User: A cysteine flanked by two tyrosines marks the site on this target, the N-terminal domain of the thiol:disulfide interchange protein DsbD from Gammaproteobacteria.

Target sequence: MQKISNKYTFFILMLISLSAFATEKIQSILGDERVIPPEQAFKFNYLINNNTLKLIWEIEPGYYMYKDSFALISDHKISPINIDKIKWIVKEDPFLGIKKVIYNKVEIEYDVESSLSRLDNQKVSMNVEYQGCKENTYCYPIKSTVIFL

Starting minibinder, 74 residues: MSEKERLLEQVLSYPEVRARLEEVEAAFERGERISPNDFYILKYLGKAREVIERGGSLEELRAYVRNFLIQTFL

Computed backbone of the complex, before any changes:
């Protein structure tokens, strides 16, 4: 972890701060409405095991995530291994209509062997996109966050 | 001026909200493509104005304003 540049550390902290400032601003304007940061509603973690990148979200009760919002953005296309094996729920929601969603927890797996085999003392970074909503209340925009391999 | 109209006017008076709306409306008037966020900013603002026009509840207005602010700030 000593190799994380000050630029990346500052950027990560700035992104977290922006979401907290944004929701605090919304609450200030509305006076009593609680809007939590998307990072709190969809607690994201990731790990790598045997060249499989596993993306994990713990989803706050009363919230859900859209199947079609999940994306792994890198310099080449990497498709998820397991997306069709997840037990998605078909929902008609007031925001995007009929969509496949998931509650409570979701784990999405990617084969990143080709990404890791290119290692030449440089870190590999990718962006993870996701989107979810508070049921019948509000929907967050698509969220993007950086991961390091 | 009704309580609903006062709430919406207060929300739209915030400089950050006005600035974002001016950018979105200007891009739309120029025929430029707007982002999904910008589309929903306009949609939820329109829904909020509809609530006021038809005499809907303050609670319904606050719900649309909340979604408008979420698209604006998040």
């Amino acid at each position: 972890m000593q190799k994380i540049s000050n630029k990346y550390t500052f950027f990560i902290l700035m992104l977290i701060s922006l979401s907290a400032f944004a929701t605090e601003k919304i609450q200030s304007i509305l006076g009593d409405e609680r809007v939590i940061p998307p990072e709190q509603a969809f607690k994201f973690n990731y790990l790598i095991n045997n060249n499989t990148l596993k993306l994990i979200w713990e989803i706050e009760p009363g919230y859900y995530m859209y199947k079609d919002s999940f994306a792994l953005i890198s310099d080449h296309k990497i498709s998820p291994i397991n997306i069709d094996k997840i037990k998605w729920i078909v929902k008609e929601d007031p925001f995007l209509g009929i969509k496949k969603v998931i509650y409570n927890k979701v784990e999405i797996e990617y084969d990143v062997e080709s990404s890791l085999s290119r290692l030449d003392n440089q870190k590999v970074s990718m962006n993870v996109e996701y989107q979810g909503c508070k049921e019948n209340t509000y929907c967050y925009p698509i969220k993007s966050t950086v991961i390091f391999l | 001026m009704s309580e609903k109209e006062r709430l919406l006017e207060q929300v739209l008076s915030y400089p950050e909200v006005r600035a974002r709306l001016e950018e979105v409306e200007a891009a739309f008037e120029r025929g430029e493509r707007i982002s999904p966020n910008d589309f929903y900013i306009l949609k939820y603002l329109g829904k909020a104005r509809e609530v006021i026009e038809r005499g809907g509840s303050l609670e319904e207005l606050r719900a649309y304003v909340r979604n408008f602010l979420i698209q604006t700030f998040l």

How does the binder sit?

Model: Its fourth helix lies between a target helix bearing I26 and I29 and the target strand carrying Y138 and C139. Every structure and binding effect here is a computed estimate that only experiments could confirm. Each design mutates the parent, the best binder so far, and is compared with it.

User: Binder F73, in helix 4, rests against target A22, K25, I26 and I29. What does F73W do?

Model: The design ranks about the same, so the parent stays. Tryptophan keeps target K25, I26 and I29 but leaves A22. The larger ring seems to fit without adding anything useful.

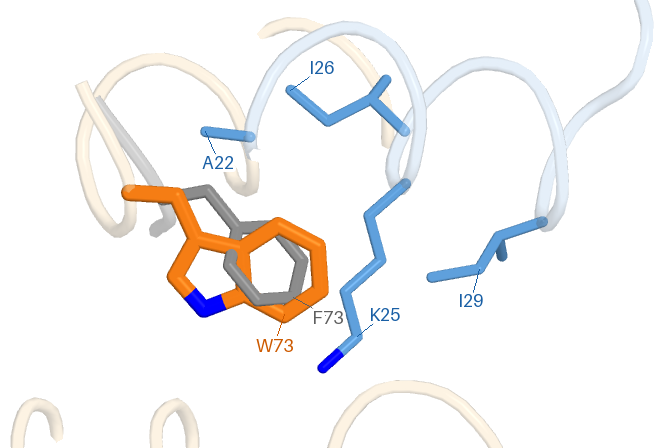
F73W beside target A22, K25, I26 and I29, with the old side chain gray, the new one orange and the target's residues blue. Only one of the repeated predictions is pictured each time, with dashes for its possible hydrogen bonds; the text goes by what most predictions agree on, which may be fewer bonds.

User: What about I70V? That helix 4 isoleucine touches target V35 and Y138.

Model: The ranking holds steady, and I70 is retained. Valine keeps both partners and also meets target Y140, so a slightly smaller branched hydrophobe appears sufficient.

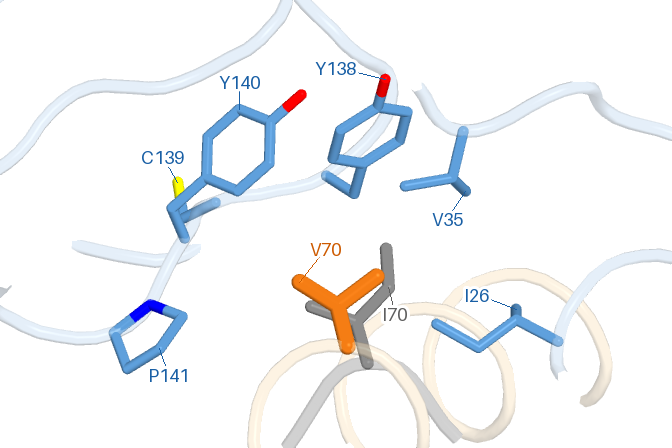
I70V among target V35, Y138 and Y140.

User: Binder Y40, in helix 3, only grazes target L96. How does Y40K fare?

Model: It ties with the parent and is not adopted. Lysine brushes target Q131 instead, probably trading one marginal contact for another.

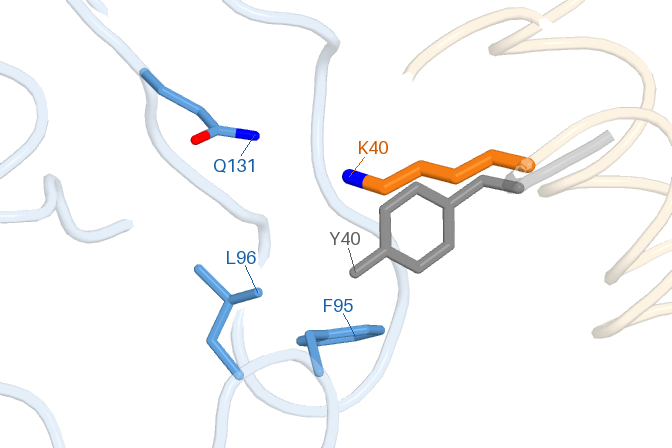
Y40K near target F95, L96 and Q131.

User: And V65I, where the helix 4 valine just reaches target L30?

Model: No real change, so valine stays. Isoleucine settles against target L30, but binder L69 loses its own contact with that residue, which may cancel the gain.

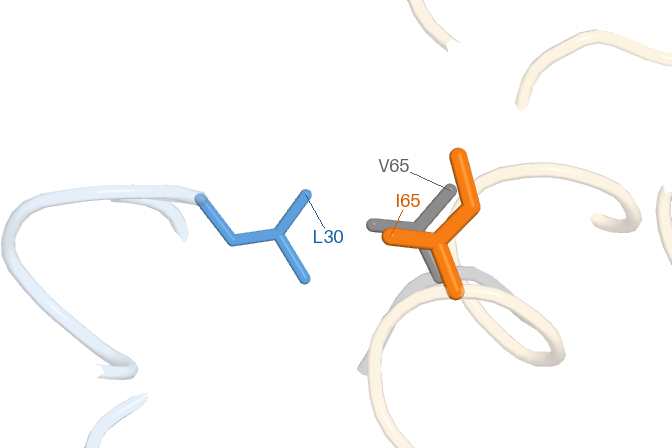
V65I next to target L30.

User: Binder L69, also in helix 4, nestles against target I26, I29 and L30. What happens with L69Y?

Model: It ranks far worse and is discarded. No reliable binding arrangement emerges. A plausible reading is that this aliphatic patch fits leucine closely and cannot take a bulky ring with a polar hydroxyl.

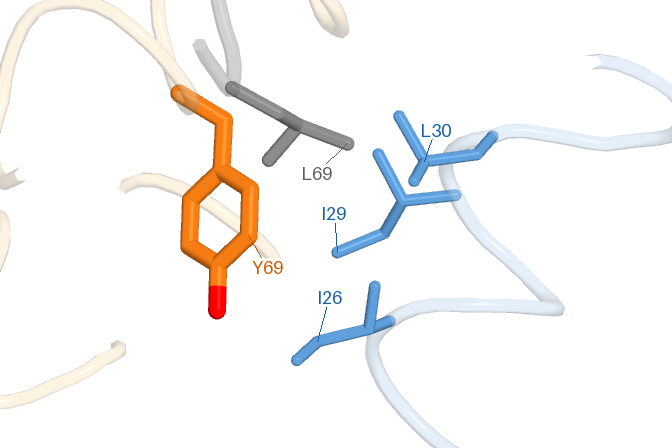
L69Y with target I26, I29 and L30.

User: In helix 2, binder E16 forms a salt bridge with target K25. What comes of E16M?

Model: The two designs rank alike, and the parent stands. Methionine only skims target K25 and cannot pair with its charge, so the salt bridge looks dispensable, at least with this replacement.

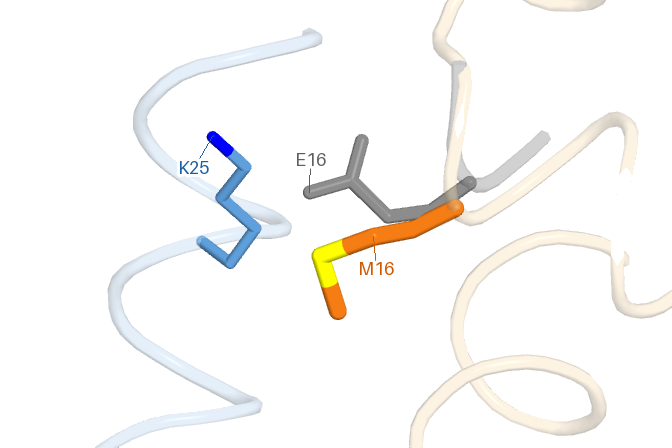
E16M beside target K25.

User: Back at binder V65 and its light touch on target L30, what does V65P give?

Model: A far worse ranking, so it is dropped. The model cannot place the binder with confidence. Proline lacks the backbone NH that a helix needs, and it probably distorts helix 4, which carries much of the interface.

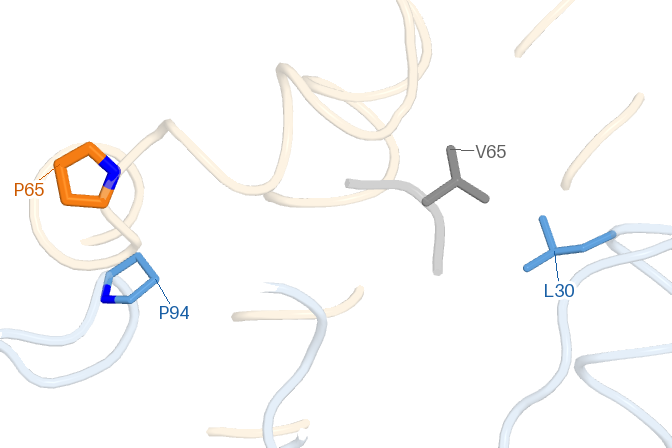
V65P laid onto the parent's pose, with target L30 and P94.

User: How about E16A, at the glutamate paired with target K25?

Model: This design ranks far worse and is set aside. It has no dependable pose. Lost charge alone cannot be the reason, since methionine is tolerated. A long side chain may matter here, though the contacts do not establish that.

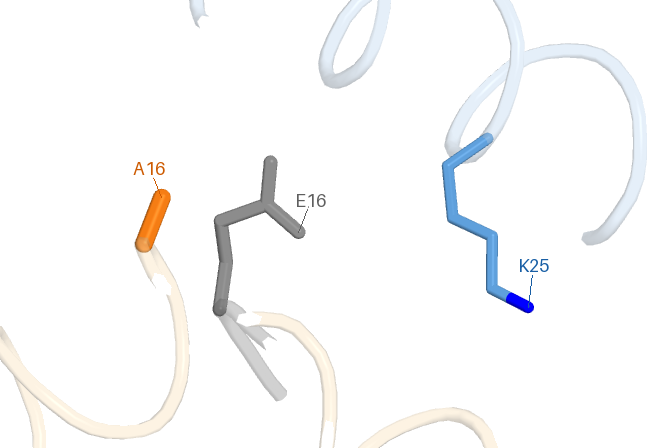
E16A beside target K25.

User: Binder F39, in helix 3, has no lasting contact with the target. What is the result of F39A?

Model: It ranks better and becomes the parent. Alanine makes no steady contact either, but binder N37 now reaches target I142, and binder Y40 lies against target Q131 and hydrogen bonds to it. A few contacts go, including binder R66's salt bridge with target E33. Removing the ring may let helix 3 settle more favorably.

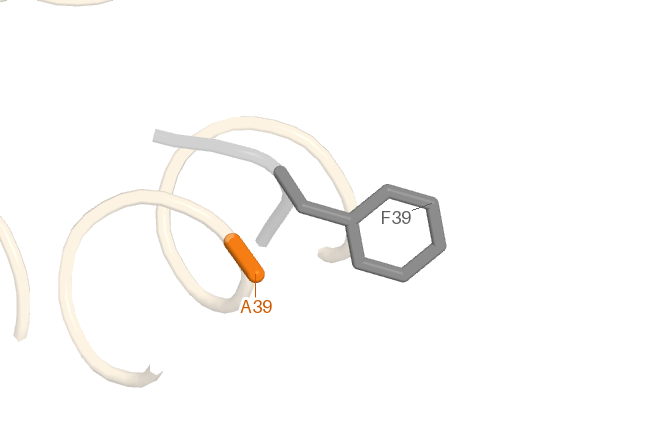
F39A, with no target residue close enough to be drawn.

User: Binder A63, in helix 4, has no steady target partner. What does A63Y do?

Model: The design ranks better, so Y63 joins A39 in the parent. Tyrosine reaches target T137, and binder R66 gains a hydrogen bond to that residue's backbone, although binder Y40 loses its bond to target Q131. The ring likely spans a gap that alanine leaves open.

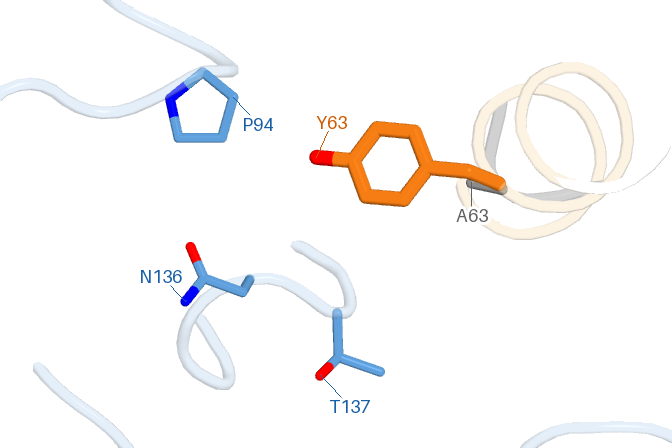
A63Y near target P94, N136 and T137.

User: And D38E, at a helix 3 aspartate with no consistent target contact?

Model: The ranking is essentially unchanged, and D38 stays. Glutamate finds no partner either, so lengthening the side chain while keeping its charge seems immaterial.

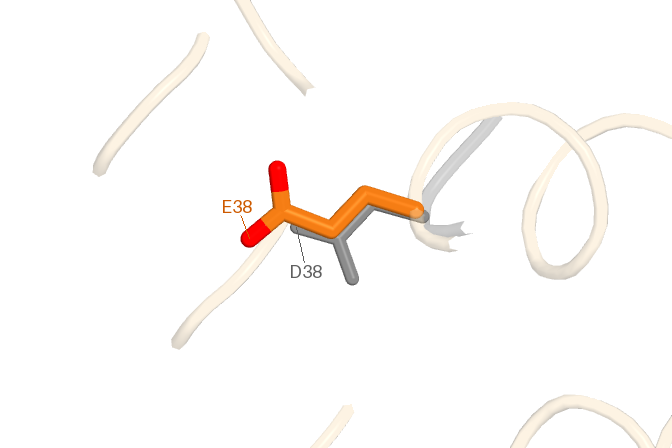
D38E, with no target residue within drawing range.

User: Binder L45, in the same helix, also lacks a steady contact. What about L45A?

Model: It comes out level with the parent and is not kept. Alanine stays clear of the target. Binder Q10 gains a hydrogen bond to target I29's backbone and binder Y40 regains its bond to target Q131, so extra hydrogen bonds evidently need not improve a design.

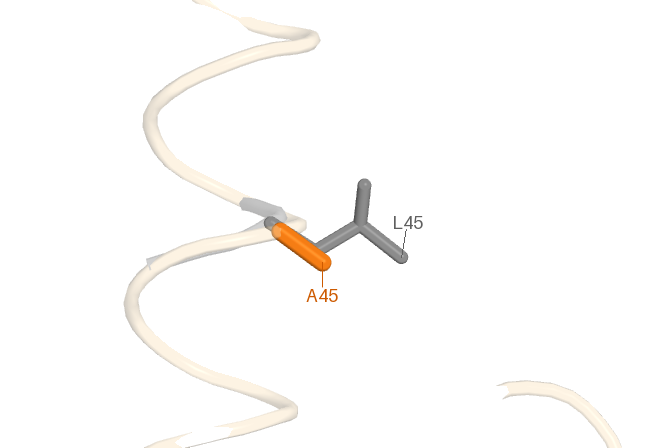
L45A, with no target residue near enough to show.

User: Binder N37, in helix 3, touches target P141 and I142 and hydrogen bonds to I142's backbone. How does N37V do?

Model: It ranks far worse, so asparagine remains. Valine has no amide for that bond and only grazes target P141. Binder P36 also loses target I142, and binder K43 loses its bond to target F95's backbone. The asparagine probably anchors this stretch of helix 3.

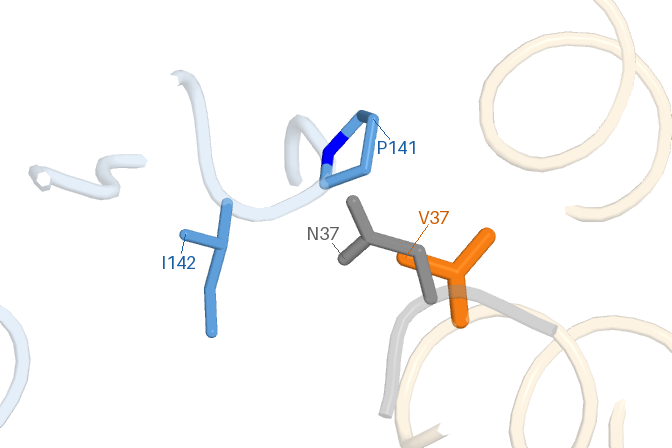
N37V next to target P141 and I142.

User: What about Y14R+N67Y+L69F? Binder Y14, in a loop, touches target I29. Binder N67, in helix 4, rests on target Y138 and bonds to the backbone of T137 and C139. Binder L69 covers target I26, I29 and L30.

Model: The combination ranks far worse and is rejected. The binder shifts to a different pose. Its R14 meets target I26, its F69 loses target I29, and its Y67 touches target E33, T137 and Y138, trading the backbone bonds for one to E33. A ring at 69 is suspect given L69Y, but no single mutation can be blamed.

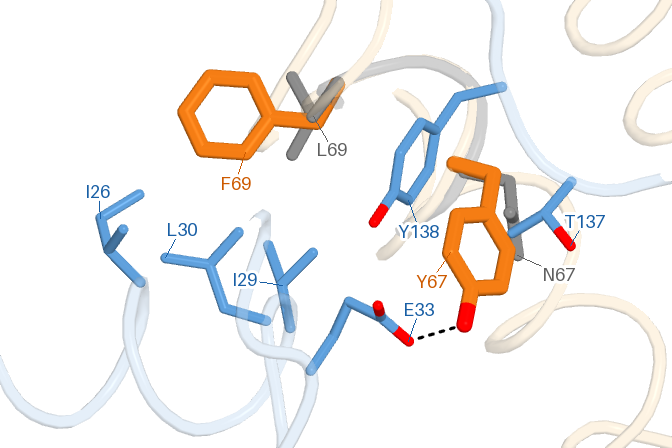
N67Y and L69F, with the parent laid onto the new pose, among target I26, I29, L30, E33, T137 and Y138.

User: Consider K43Y+R66Q+L74G. Binder K43, in helix 3, touches target F95 and bonds to its backbone. Binder R66, in helix 4, pairs with target D32, bonds to T137's backbone and touches L30, E33 and Y138. Binder L74, the terminal residue, sits among target S19, A22, T23, I26, P38, Y140 and P141.

Model: Together they rank far worse, and the parent is unchanged. The prediction settles on no convincing complex. Two positive charges and a well-enclosed hydrophobic side chain disappear at once, so their separate costs are unknown.

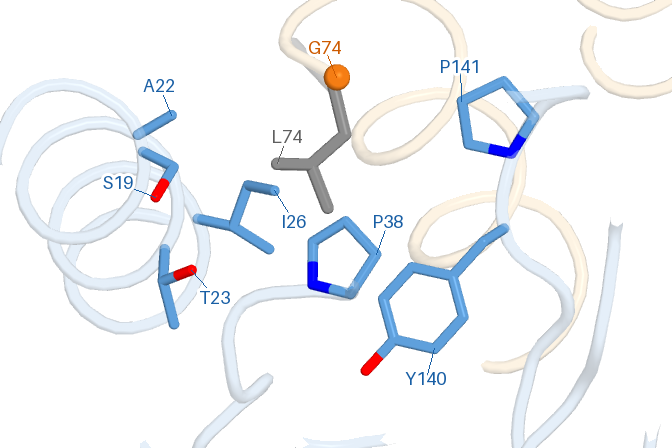
L74G among target S19, A22, T23, I26, P38, Y140 and P141.

User: What does L74Q do on its own, in that same pocket?

Model: It ranks far worse, so leucine is kept. Glutamine retains only target P141, and binder I70 loses target Y140. A polar amide probably suits this largely nonpolar pocket poorly, whereas leucine can bridge the target's helix and its Y140 loop.

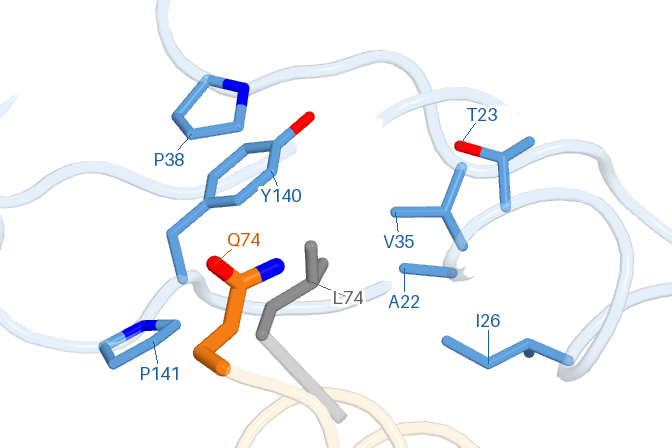
L74Q with target A22, T23, I26, P38, Y140 and P141.

User: And K43N, at the lysine that leans on target F95 and bonds to its backbone?

Model: The design ranks worse and is not carried forward. Asparagine still touches target F95, but the hydrogen bond is gone. It is likely too short to reach the backbone as lysine does.

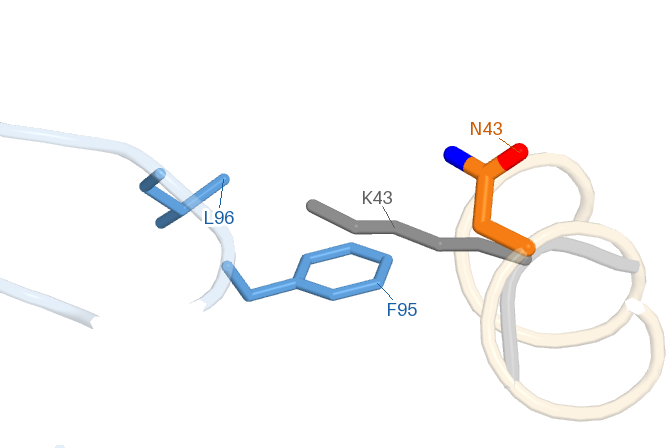
K43N near target F95 and L96.

User: How does R33E+Y44N+F73L fare? Binder R33, in a loop, has no steady contact. Binder Y44, in helix 3, touches target F95, and binder F73 lies on target K25, I26 and I29.

Model: It ranks better, and all three mutations enter the parent. Binder E33 has no steady partner, N44 just brushes target F95, and L73 keeps only target I26. Elsewhere, binder Y63 gains target P94, N67 gains target F95, and Y40 bonds to target Q131 again, while binder R62 and R66 leave target L30. The binder may sit more snugly against the target's F95 loop, but the credit cannot be divided.

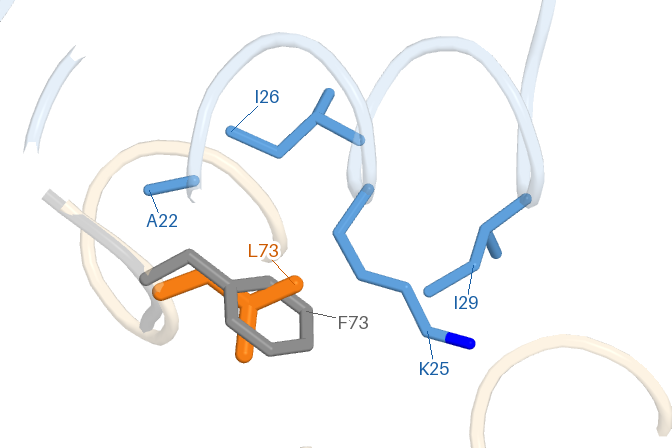
F73L beside target A22, K25, I26 and I29.

User: Binder Y63 now touches target P94 and T137. What happens with Y63L?

Model: The ranking is far worse, and tyrosine stays. Leucine keeps target T137 but swaps P94 for F95, while binder Y40 and Q71 lose F95. Aromatic rings often stack well on proline, and tyrosine's reach may explain why both leucine and alanine do less well.

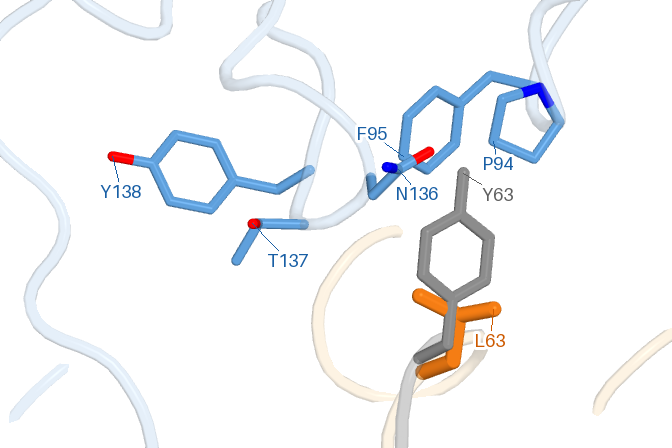
Y63L among target P94, F95, N136, T137 and Y138.

User: Which design is best overall?

Model: The one carrying R33E+F39A+Y44N+A63Y+F73L. It ranks far better than the start, and its interface is predicted with confidence.

Final sequence: MSEKERLLEQVLSYPEVRARLEEVEAAFERGEEISPNDAYILKNLGKAREVIERGGSLEELRYYVRNFLIQTLL

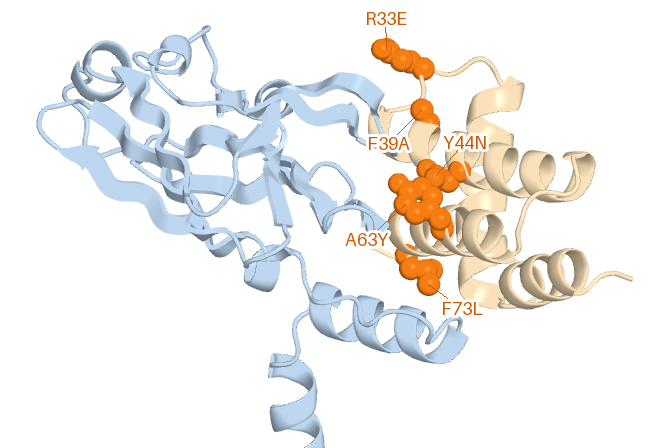
The whole final complex, with the target pale blue, the binder pale orange and the side chains that differ from the start as orange spheres.

User: So what does this target want from a binder?

Model: The predictions favor leucine at binder 69, against target I26, I29 and L30, and at binder 74, between the target's helix and Y140 and P141. They favor tyrosine at 63, reaching target P94 and T137, and a branched hydrophobe at 70, on target V35 and Y138.

They also favor polar side chains that reach the target's backbone: binder N37 to I142 and binder K43 to F95. Binder R66, N67 and Q71 bond to the backbone at target T137 or C139, and R66 pairs with target D32, though none of them is tested alone. Away from the contact surface, alanine is preferred to phenylalanine at binder 39, while 38, 45 and 73 tolerate the changes tried.

On the binder, the predictions argue against proline within helix 4, tyrosine at 69, a polar residue at 74, valine at 37 and leucine at 63. They also disfavor shortening 43 to asparagine, or cutting 16 down to alanine when either glutamate or methionine serves.